Editing a minibinder against A7UA95

The target is the protein with UniProt accession A7UA95, or a portion of it: ASLSLLSISDLVPDLQFIFFWMSNAIEILYFIQQKSPAYMQTIELMDDKAGSKESLLSATISANEEAMTILEEVIMYTFQQCVYYITKTLYVVLPGLLDCNPFGTEPSSEQCRRAAGVCVCAVCVMPEAVRRVVSVFQTTSDLLQQYQVHSEIQSQMFAYLFFFTNVSLFNQLIDKGPARGWFQRSRVLQIQASVKILLDWAKGAGHNHLAQKFFAKFCSTVTILASPPQQLSQMSWKALCAEHPSLKPVQLHRILTQYQLMAELGPLPIWQPSSEDEAYIYRTVDLLESFENH

The starting binder has 81 residues: SKVRIKIEVEGPPEVAEILAEVIRWLAEEAGAEEVEVRVEDGRVEITITGLSEEMAKYLLELIKRLAEKYGVKVEYEIEEK

Here is the predicted structure of the unmutated complex.
């Protein structure tokens, strides 16, 4: 099968139409919600001598409930379609974050100008792999603003994109990391720098809280793997669990096992699971995360 | 190029009529030049004039999925304006 370099820019026309319909459905839903109390009040003031007032009230309530249900389904459907197209692109570009070198030997002239005058990341460059990921998030942000999508829907969309990024990167690191050398310290530091570029984008875009919540598992993994051996070996299992609550016992155990191997800290286990966690450190069914959309 | 869409919805009257009102509101927000809804013998017919072909195709896909969800039958025709 051919490898496709799917670009978010190729999907913009389709996304524009979907965001347009979603925004309109939201506006109609709010219109109905605002108008319904006034209409019900008008019916209540009617003269009931004809004997039809109670029947009209019941029909009106039923019609409003059905309309709102349909509009909510339209909003959910269009939201899911946006997410489908965006994550299809994101799935293709995310693996590059694990293989790129943000400390590259020859930064672009644009990056050199920023380092010399205004850029705060003089030792970090934005490799093409990172730029492709950031472009997906930025294009999504631009479209949501262009079509004036309600802020709660925007937050839900970015929450899901950070969740998807979290699952994709975590699962690939756990599954492929030993064979790809991704647990070696120099590689982990490169991954940490690449993730920081994405997190800086999220902070600047006003989504830091969503990234902190929904991208936590991968970020915790990288934080642990990047820790100096002297510092990490002094931390107990309970302290690590408290610092990294997003990690399940089996996941933390696997990460620490890889860390101990790569840091050459000998074969004897350094971190002893608590008694309540000991039963769970070998539950391989819990090792990888699910992409399931709820 | 702009098109005319005729949509026929058959199903329980209260569901079909509500779906028709949703379609009317969406089409009007999308910039349709004219939206006409007619009700006859348990069928609701919606005529939407003045949408681009791309917009019309998207609207029809949404309508099809909603129809499947709510158990109503939807048939449609697209004509060039």
């Amino acid at each position: 099968a051919s490898l496709s370099l799917l670009s978010i820019s190729d999907l913009v026309p389709d996304l524009q139409f979907i965001f347009f319909w979603m925004s309109n459905a939201i506006e109609i839903l709010y219109f109905i919600q605002q108008k319904s109390p006034a209409y019900m009040q008008t019916i209540e003031l009617m003269d009931d001598k004809a004997g039809s007032k109670e029947s009209l009230l019941s029909a009106t309530i039923s019609a409003n409930e059905e309309a709102m249900t349909i509009l909510e389904e339209v909003i959910m459907y269009t939201f899911q379609q946006c997410v489908y197209y965006i994550t299809k692109t994101l799935y293709v570009v995310l693996p590059g974050l694990l293989d790129c070198n943000p400390f590259g030997t020859e930064p672009s002239s644009e990056q050199c100008r920023r380092a010399a005058g205004v850029c705060v990341c003089a030792v970090c460059v934005m490799p093409e792999a990172v730029r492709r990921v950031v472009s997906v998030f930025q294009t999504t942000s631009d479209l949501l603003q262009q079509y004036q999508v309600h802020s709660e829907i925007q937050s839900q969309m970015f929450a899901y994109l950070f969740f998807f990024t979290n699952v994709s990167l975590f699962n690939q690191l756990i599954d492929k990391g030993p064979a790809r050398g991704w647990f070696q310290r120099s590689r982990v530091l490169q991954i940490q720098a690449s993730v920081k570029i994405l997190l800086d984008w999220a902070k600047g875009a006003g989504h830091n809280h969503l990234a902190q919540k929904f991208f936590a598992k991968f970020c915790s993994t990288v934080t642990i793997l990047a820790s100096p051996p002297q510092q990490l070996s002094q931390m107990s299992w309970k302290a690590l669990c408290a610092e990294h609550p997003s990690l399940k016992p089996v996941q933390l155990h696997r990460i620490l096992t890889q860390y101990q191997l790569m840091a050459e800290l000998g074969p004897l286990p350094i971190w002893q699971p608590s008694s309540e966690d000991e039963a769970y450190i070998y539950r391989t069914v819990d090792l990888l995360e699910s992409f399931e959309n709820h | 190029s702009k098109v005319r869409i005729k949509i026929e919805v058959e199903g329980p009257p209260e569901v079909a009529e509500i779906l028709a009102e949703v379609i009317r509101w969406l089409a009007e927000e999308a910039g349709a030049e004219e939206v006409e809804v007619r009700v006859e013998d348990g069928r609701v017919e919606i005529t939407i004039t003045g949408l681009s072909e791309e917009m019309a195709k998207y609207l029809l896909e949404l309508i099809k999925r909603l129809a499947e969800k709510y158990g109503v039958k939807v048939e449609y025709e697209i004509e060039e304006k």

The site lies on target helices. One stretch presents D14, F17, I18, F20, W21, N24 and I28, and another presents I70, E73, V74, Y77 and T78, mixing aromatic and aliphatic groups with acidic and polar ones. All structures and binding effects here are computed, and none is measured in a laboratory. Each candidate is made from the parent, meaning the best design so far, and edits always refer to binder residues.

The first candidate carries M55→L in helix 2 and E75→T in strand 4. The starting binder has no reliable placement on the target, so neither old residue has contacts to describe. With these edits, the predicted complex seems just as poor. The binder still finds no definite position, and both edits are dropped.

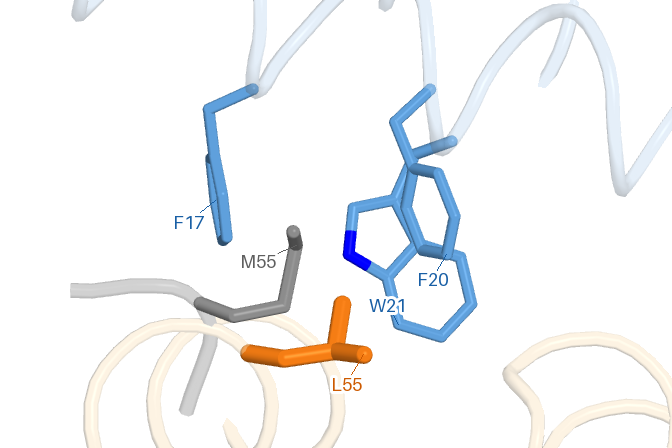
M55→L near target F17, F20 and W21, with the old side chain gray, the new one orange and target residues blue. Dashes in these pictures mark polar contacts in a single prediction; the discussion ignores those that don't recur across predictions.

Next comes R65→Y in helix 2 of the same unplaced parent. Predicted binding is greatly improved. The binder now docks, with Y65 hydrogen bonding to target E73 and resting against target Y77. Tyrosine probably suits this spot because it offers a hydroxyl to the acid and a ring to the aromatic neighbor. This candidate becomes the parent.

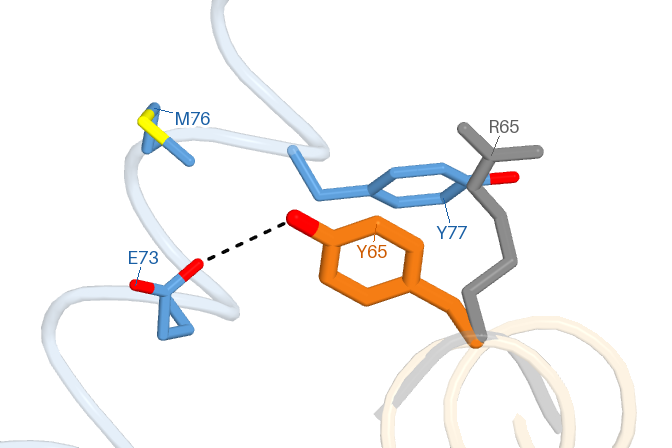
R65→Y beside target E73, M76 and Y77.

E54→Y and Y65→I both alter helix 2, where E54 lies against target F17 and Y65 engages target E73 and Y77. Carrying them, the binder is predicted to be severely impaired, and it loses its defined placement. Isoleucine lacks tyrosine's ring and hydroxyl, a plausible cause, but the edit at 54 may also contribute. The parent stays.

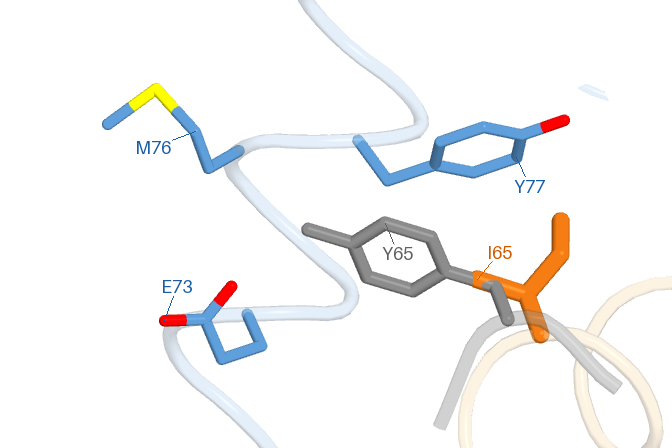
Y65→I beside target E73, M76 and Y77.

Another candidate pairs E54→R with Y58→F, also in helix 2. E54 touches target F17, while Y58 touches target I18, W21 and T78 and hydrogen bonds to target Q81. With this pair, the modelled complex seems far more tightly bound. R54 keeps target F17 and forms a salt bridge with target D14, and F58 sits among target F17, W21, Y77 and T78. Binder L26 gains target V74, while binder A30 leaves target F20. Replacing a negative charge with a positive one near an aspartate likely helps, though this comparison cannot separate the edits. Both pass into the new parent.

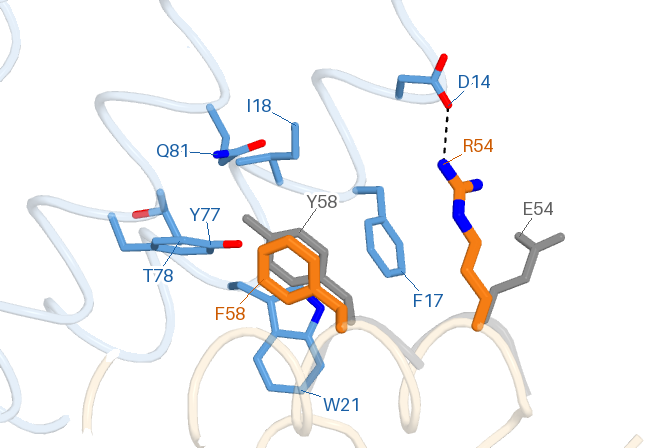
E54→R and Y58→F among target D14, F17, W21, Y77, T78 and Q81.

E21→Q in helix 1 comes with E53→K and E61→Q in helix 2. Of these glutamates, only E61 reaches the target, grazing its Y77. The predicted binding call is essentially unchanged. Q21 meets target I43, Q61 hydrogen bonds to target Y77, and K53 finds no lasting partner. Elsewhere, binder E14 gains a hydrogen bond but approaches the like charge of target E66, and some hydrophobic contacts are lost. Gains and losses may cancel, and the parent is retained.

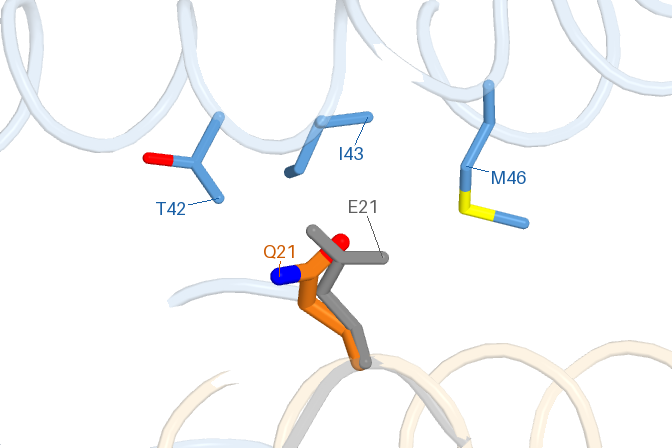
E21→Q near target T42, I43 and M46, with the old binder overlaid on the new pose.

L26→V changes a helix 1 residue that nestles against target A25, I28 and V74. Carrying valine, the binder is expected to bind much more weakly than the parent, and no reliable docking remains. Valine is shorter and less favorable in a helix, so it probably fails to fill this hydrophobic space. L26 stays.

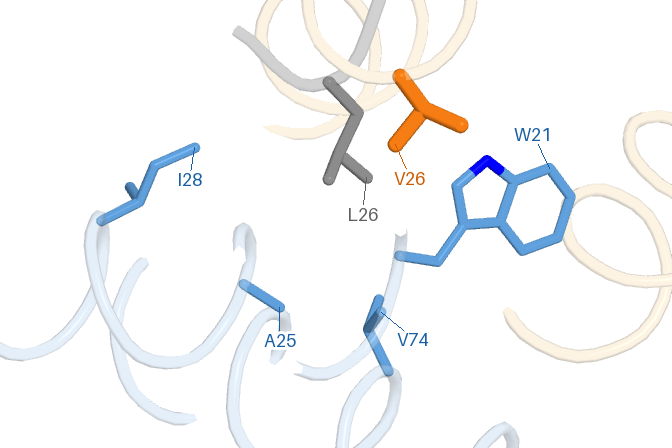
L26→V near target W21, A25, I28 and V74.

The next candidate combines K6→T in strand 1 with F58→Y and L62→I in helix 2. K6 has no persistent target contact, F58 touches target F17, W21, Y77 and T78, and L62 touches target V74 and Y77. With these edits, the computed complex seems more loosely bound. Y58 hydrogen bonds to target D14 and lies against target F17 and I18, while I62 adds target W21 and T78. Binder L26 trades target V74 for target W21 and N24, and binder I18 loses target A63. These mixed changes do not clearly explain the decline. The candidate is set aside.

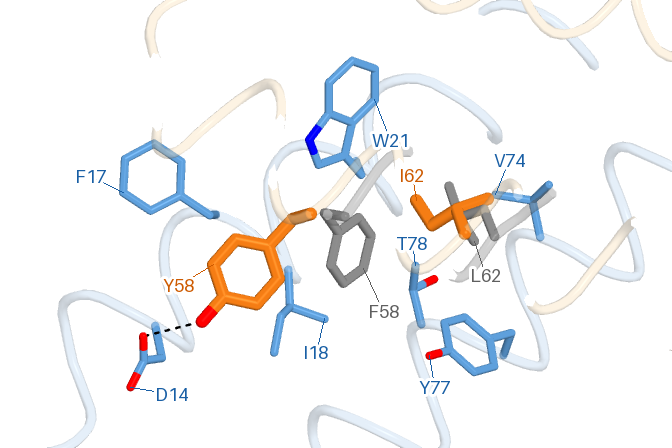
F58→Y and L62→I among target D14, F17, I18, W21, V74 and Y77.

L62→I is then tried alone, replacing the leucine that rests on target V74 and Y77. Predicted binding is about level with the parent's. Isoleucine keeps both partners and adds target W21, suggesting that either aliphatic side chain fits. The edit is not adopted.

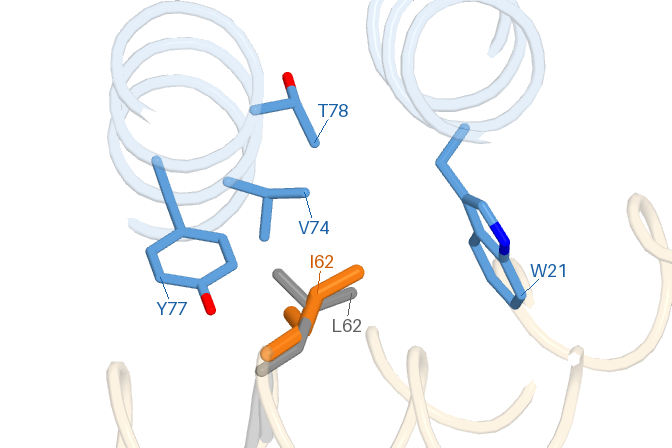
L62→I beside target W21, V74, Y77 and T78.

K6→T and F58→Y now appear with E61→R. In the parent, K6 is off the interface, F58 occupies its largely aromatic patch, and E61 brushes target Y77. Carrying these edits, the binder is roughly unchanged in predicted binding. Y58 hydrogen bonds to target Q81 and R61 leans on target Y77, while binder L19 and L26 lose target I70 and V74, respectively. Position 58 appears to accept either ring. The parent remains.

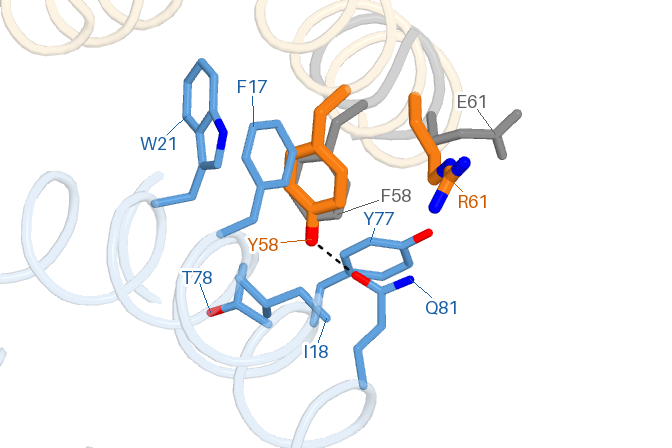
F58→Y and E61→R among target F17, I18, W21, Y77, T78 and Q81.

Another combination joins E45→T in strand 3 to F58→Y and L62→I. E45 has no regular target partner, F58 lies against target F17, W21, Y77 and T78, and L62 against target V74 and Y77. With these edits, the modelled complex seems slightly more tightly bound. Y58 hydrogen bonds to target D14, and I62 adds target W21 and T78. Binder L26 gains a backbone hydrogen bond to target N24, and binder A30 regains target F20. The contacts closely resemble those of the less successful candidate that had K6→T in place of E45→T. Neither threonine holds onto the target, so the difference has no clear explanation. All three edits enter the new parent.

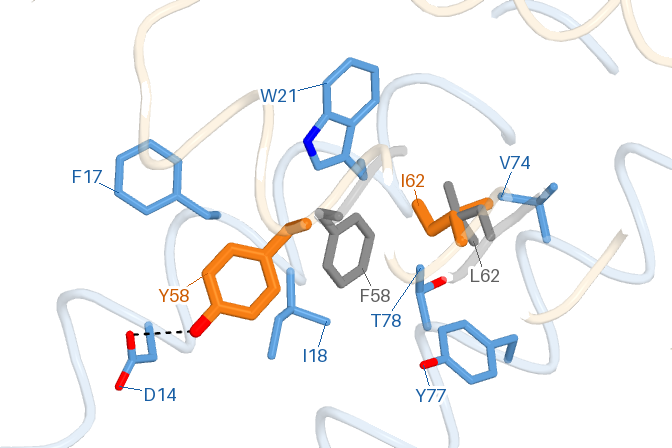
F58→Y and L62→I with target D14, F17, I18, W21, V74, Y77 and T78.

K6→T, E21→L and E75→T each replace a charged residue with no stable target contact. The computed binding call is about the same as for the parent. The new side chains do not engage the target either, which probably explains the tolerance. None is kept.

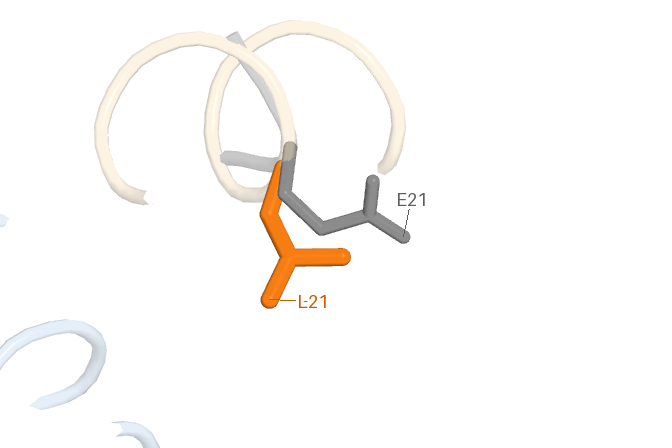
E21→L, with no target residue near enough to draw.

A30→L alters helix 1 where alanine sits against target F20 and W21. Carrying leucine, the binder is heavily impaired in predicted binding and has no dependable placement. There is probably too little room beside those rings for a larger side chain. A30 stays.

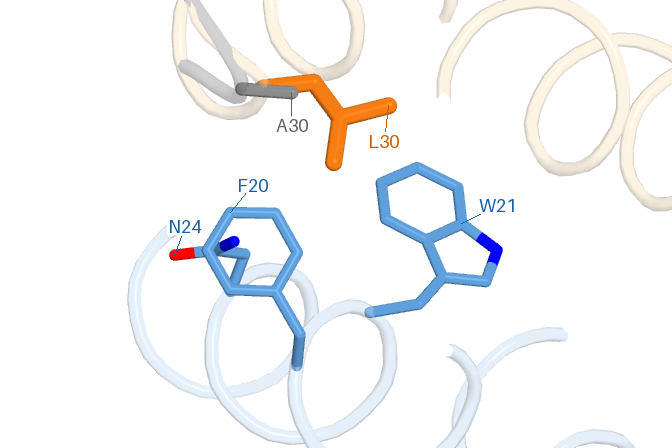
A30→L near target F20, W21 and N24.

R54→L replaces the arginine that pairs with target D14 and lies along target F17. With leucine, the predicted complex seems far more loosely bound, and the docking becomes uncertain. The lost salt bridge likely matters, but an earlier parent docks with glutamate here, so a polar side chain may also be useful in itself. R54 is retained.

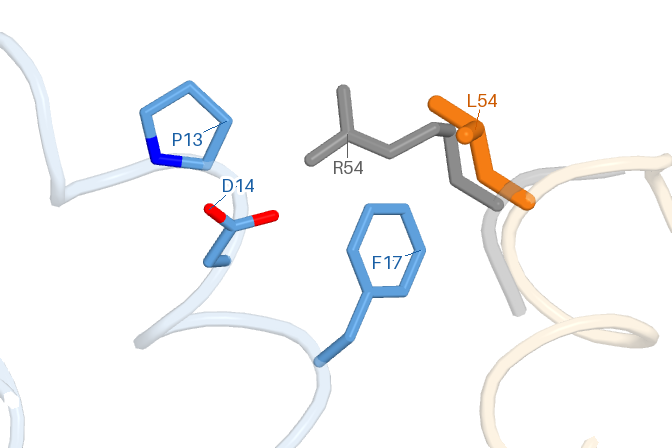
R54→L near target P13, D14 and F17.

K6→T and E75→T are combined with Y70→F in helix 2. Only Y70 is at the interface, touching target I70 and E73. Predicted binding is greatly weakened. F70 keeps those partners and adds target T69, but binder K69 loses its salt bridge to target E73, L26 its backbone hydrogen bond to target N24, and E29 its contact with target I28. Both threonines are tolerated alongside E21→L, so suspicion falls on the missing hydroxyl, although Y70→F is never tested alone and Y70 shows no hydrogen bond to the target. The parent stands.

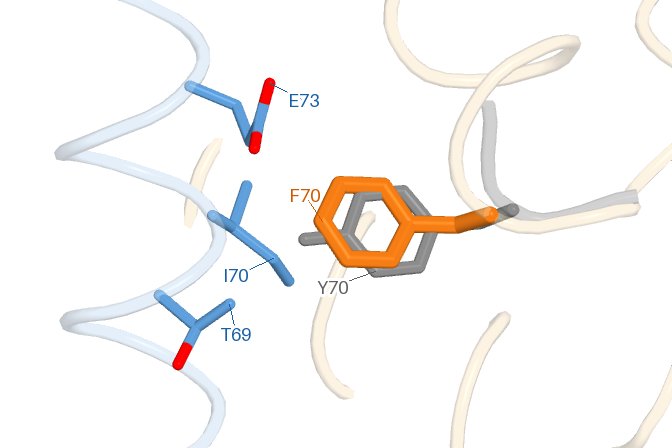
Y70→F beside target T69, I70 and E73.

The best design overall carries E45→T, E54→R, L62→I and R65→Y, with position 58 back at its original tyrosine. It has a confidently modelled interface and is predicted to bind far better than the start.

Its sequence is: SKVRIKIEVEGPPEVAEILAEVIRWLAEEAGAEEVEVRVEDGRVTITITGLSERMAKYLLEIIKYLAEKYGVKVEYEIEEK

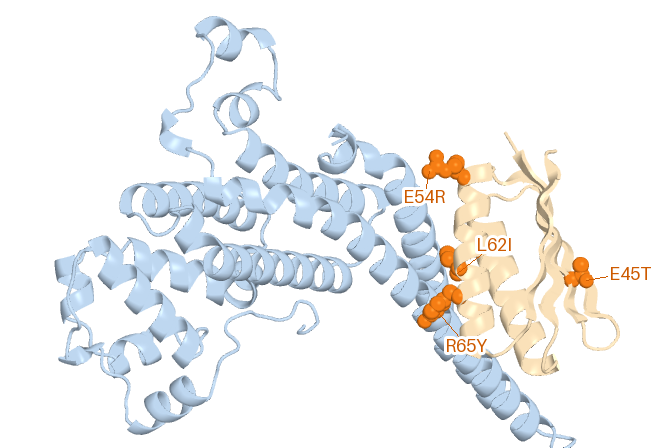
The final complex, with the target pale blue, the binder pale orange and side chains that differ from the start as orange spheres.

The predictions favor two binder helices that cover the target's hydrophobic surface and supply partners for its acids. On helix 2, they favor arginine at 54 for target D14 and F17, and tyrosine at 65 for target E73 and Y77. Between these, position 58 accepts tyrosine or phenylalanine, and 62 accepts leucine or isoleucine. Binder K69 and Y70 seem worth preserving beside target E73. On helix 1, the preference is for leucine at 26 and a small residue at 30. Binder I18, L19, V22, W25, M55, L59 and L66 add hydrophobic contact, though their alternatives are largely unexplored.

The predictions disfavor shortening 26, enlarging 30, or putting leucine at 54, and probably also replacing the tyrosines at 65 and 70. Edits away from the interface offer little consistent benefit, and an added contact does not by itself mean tighter predicted binding.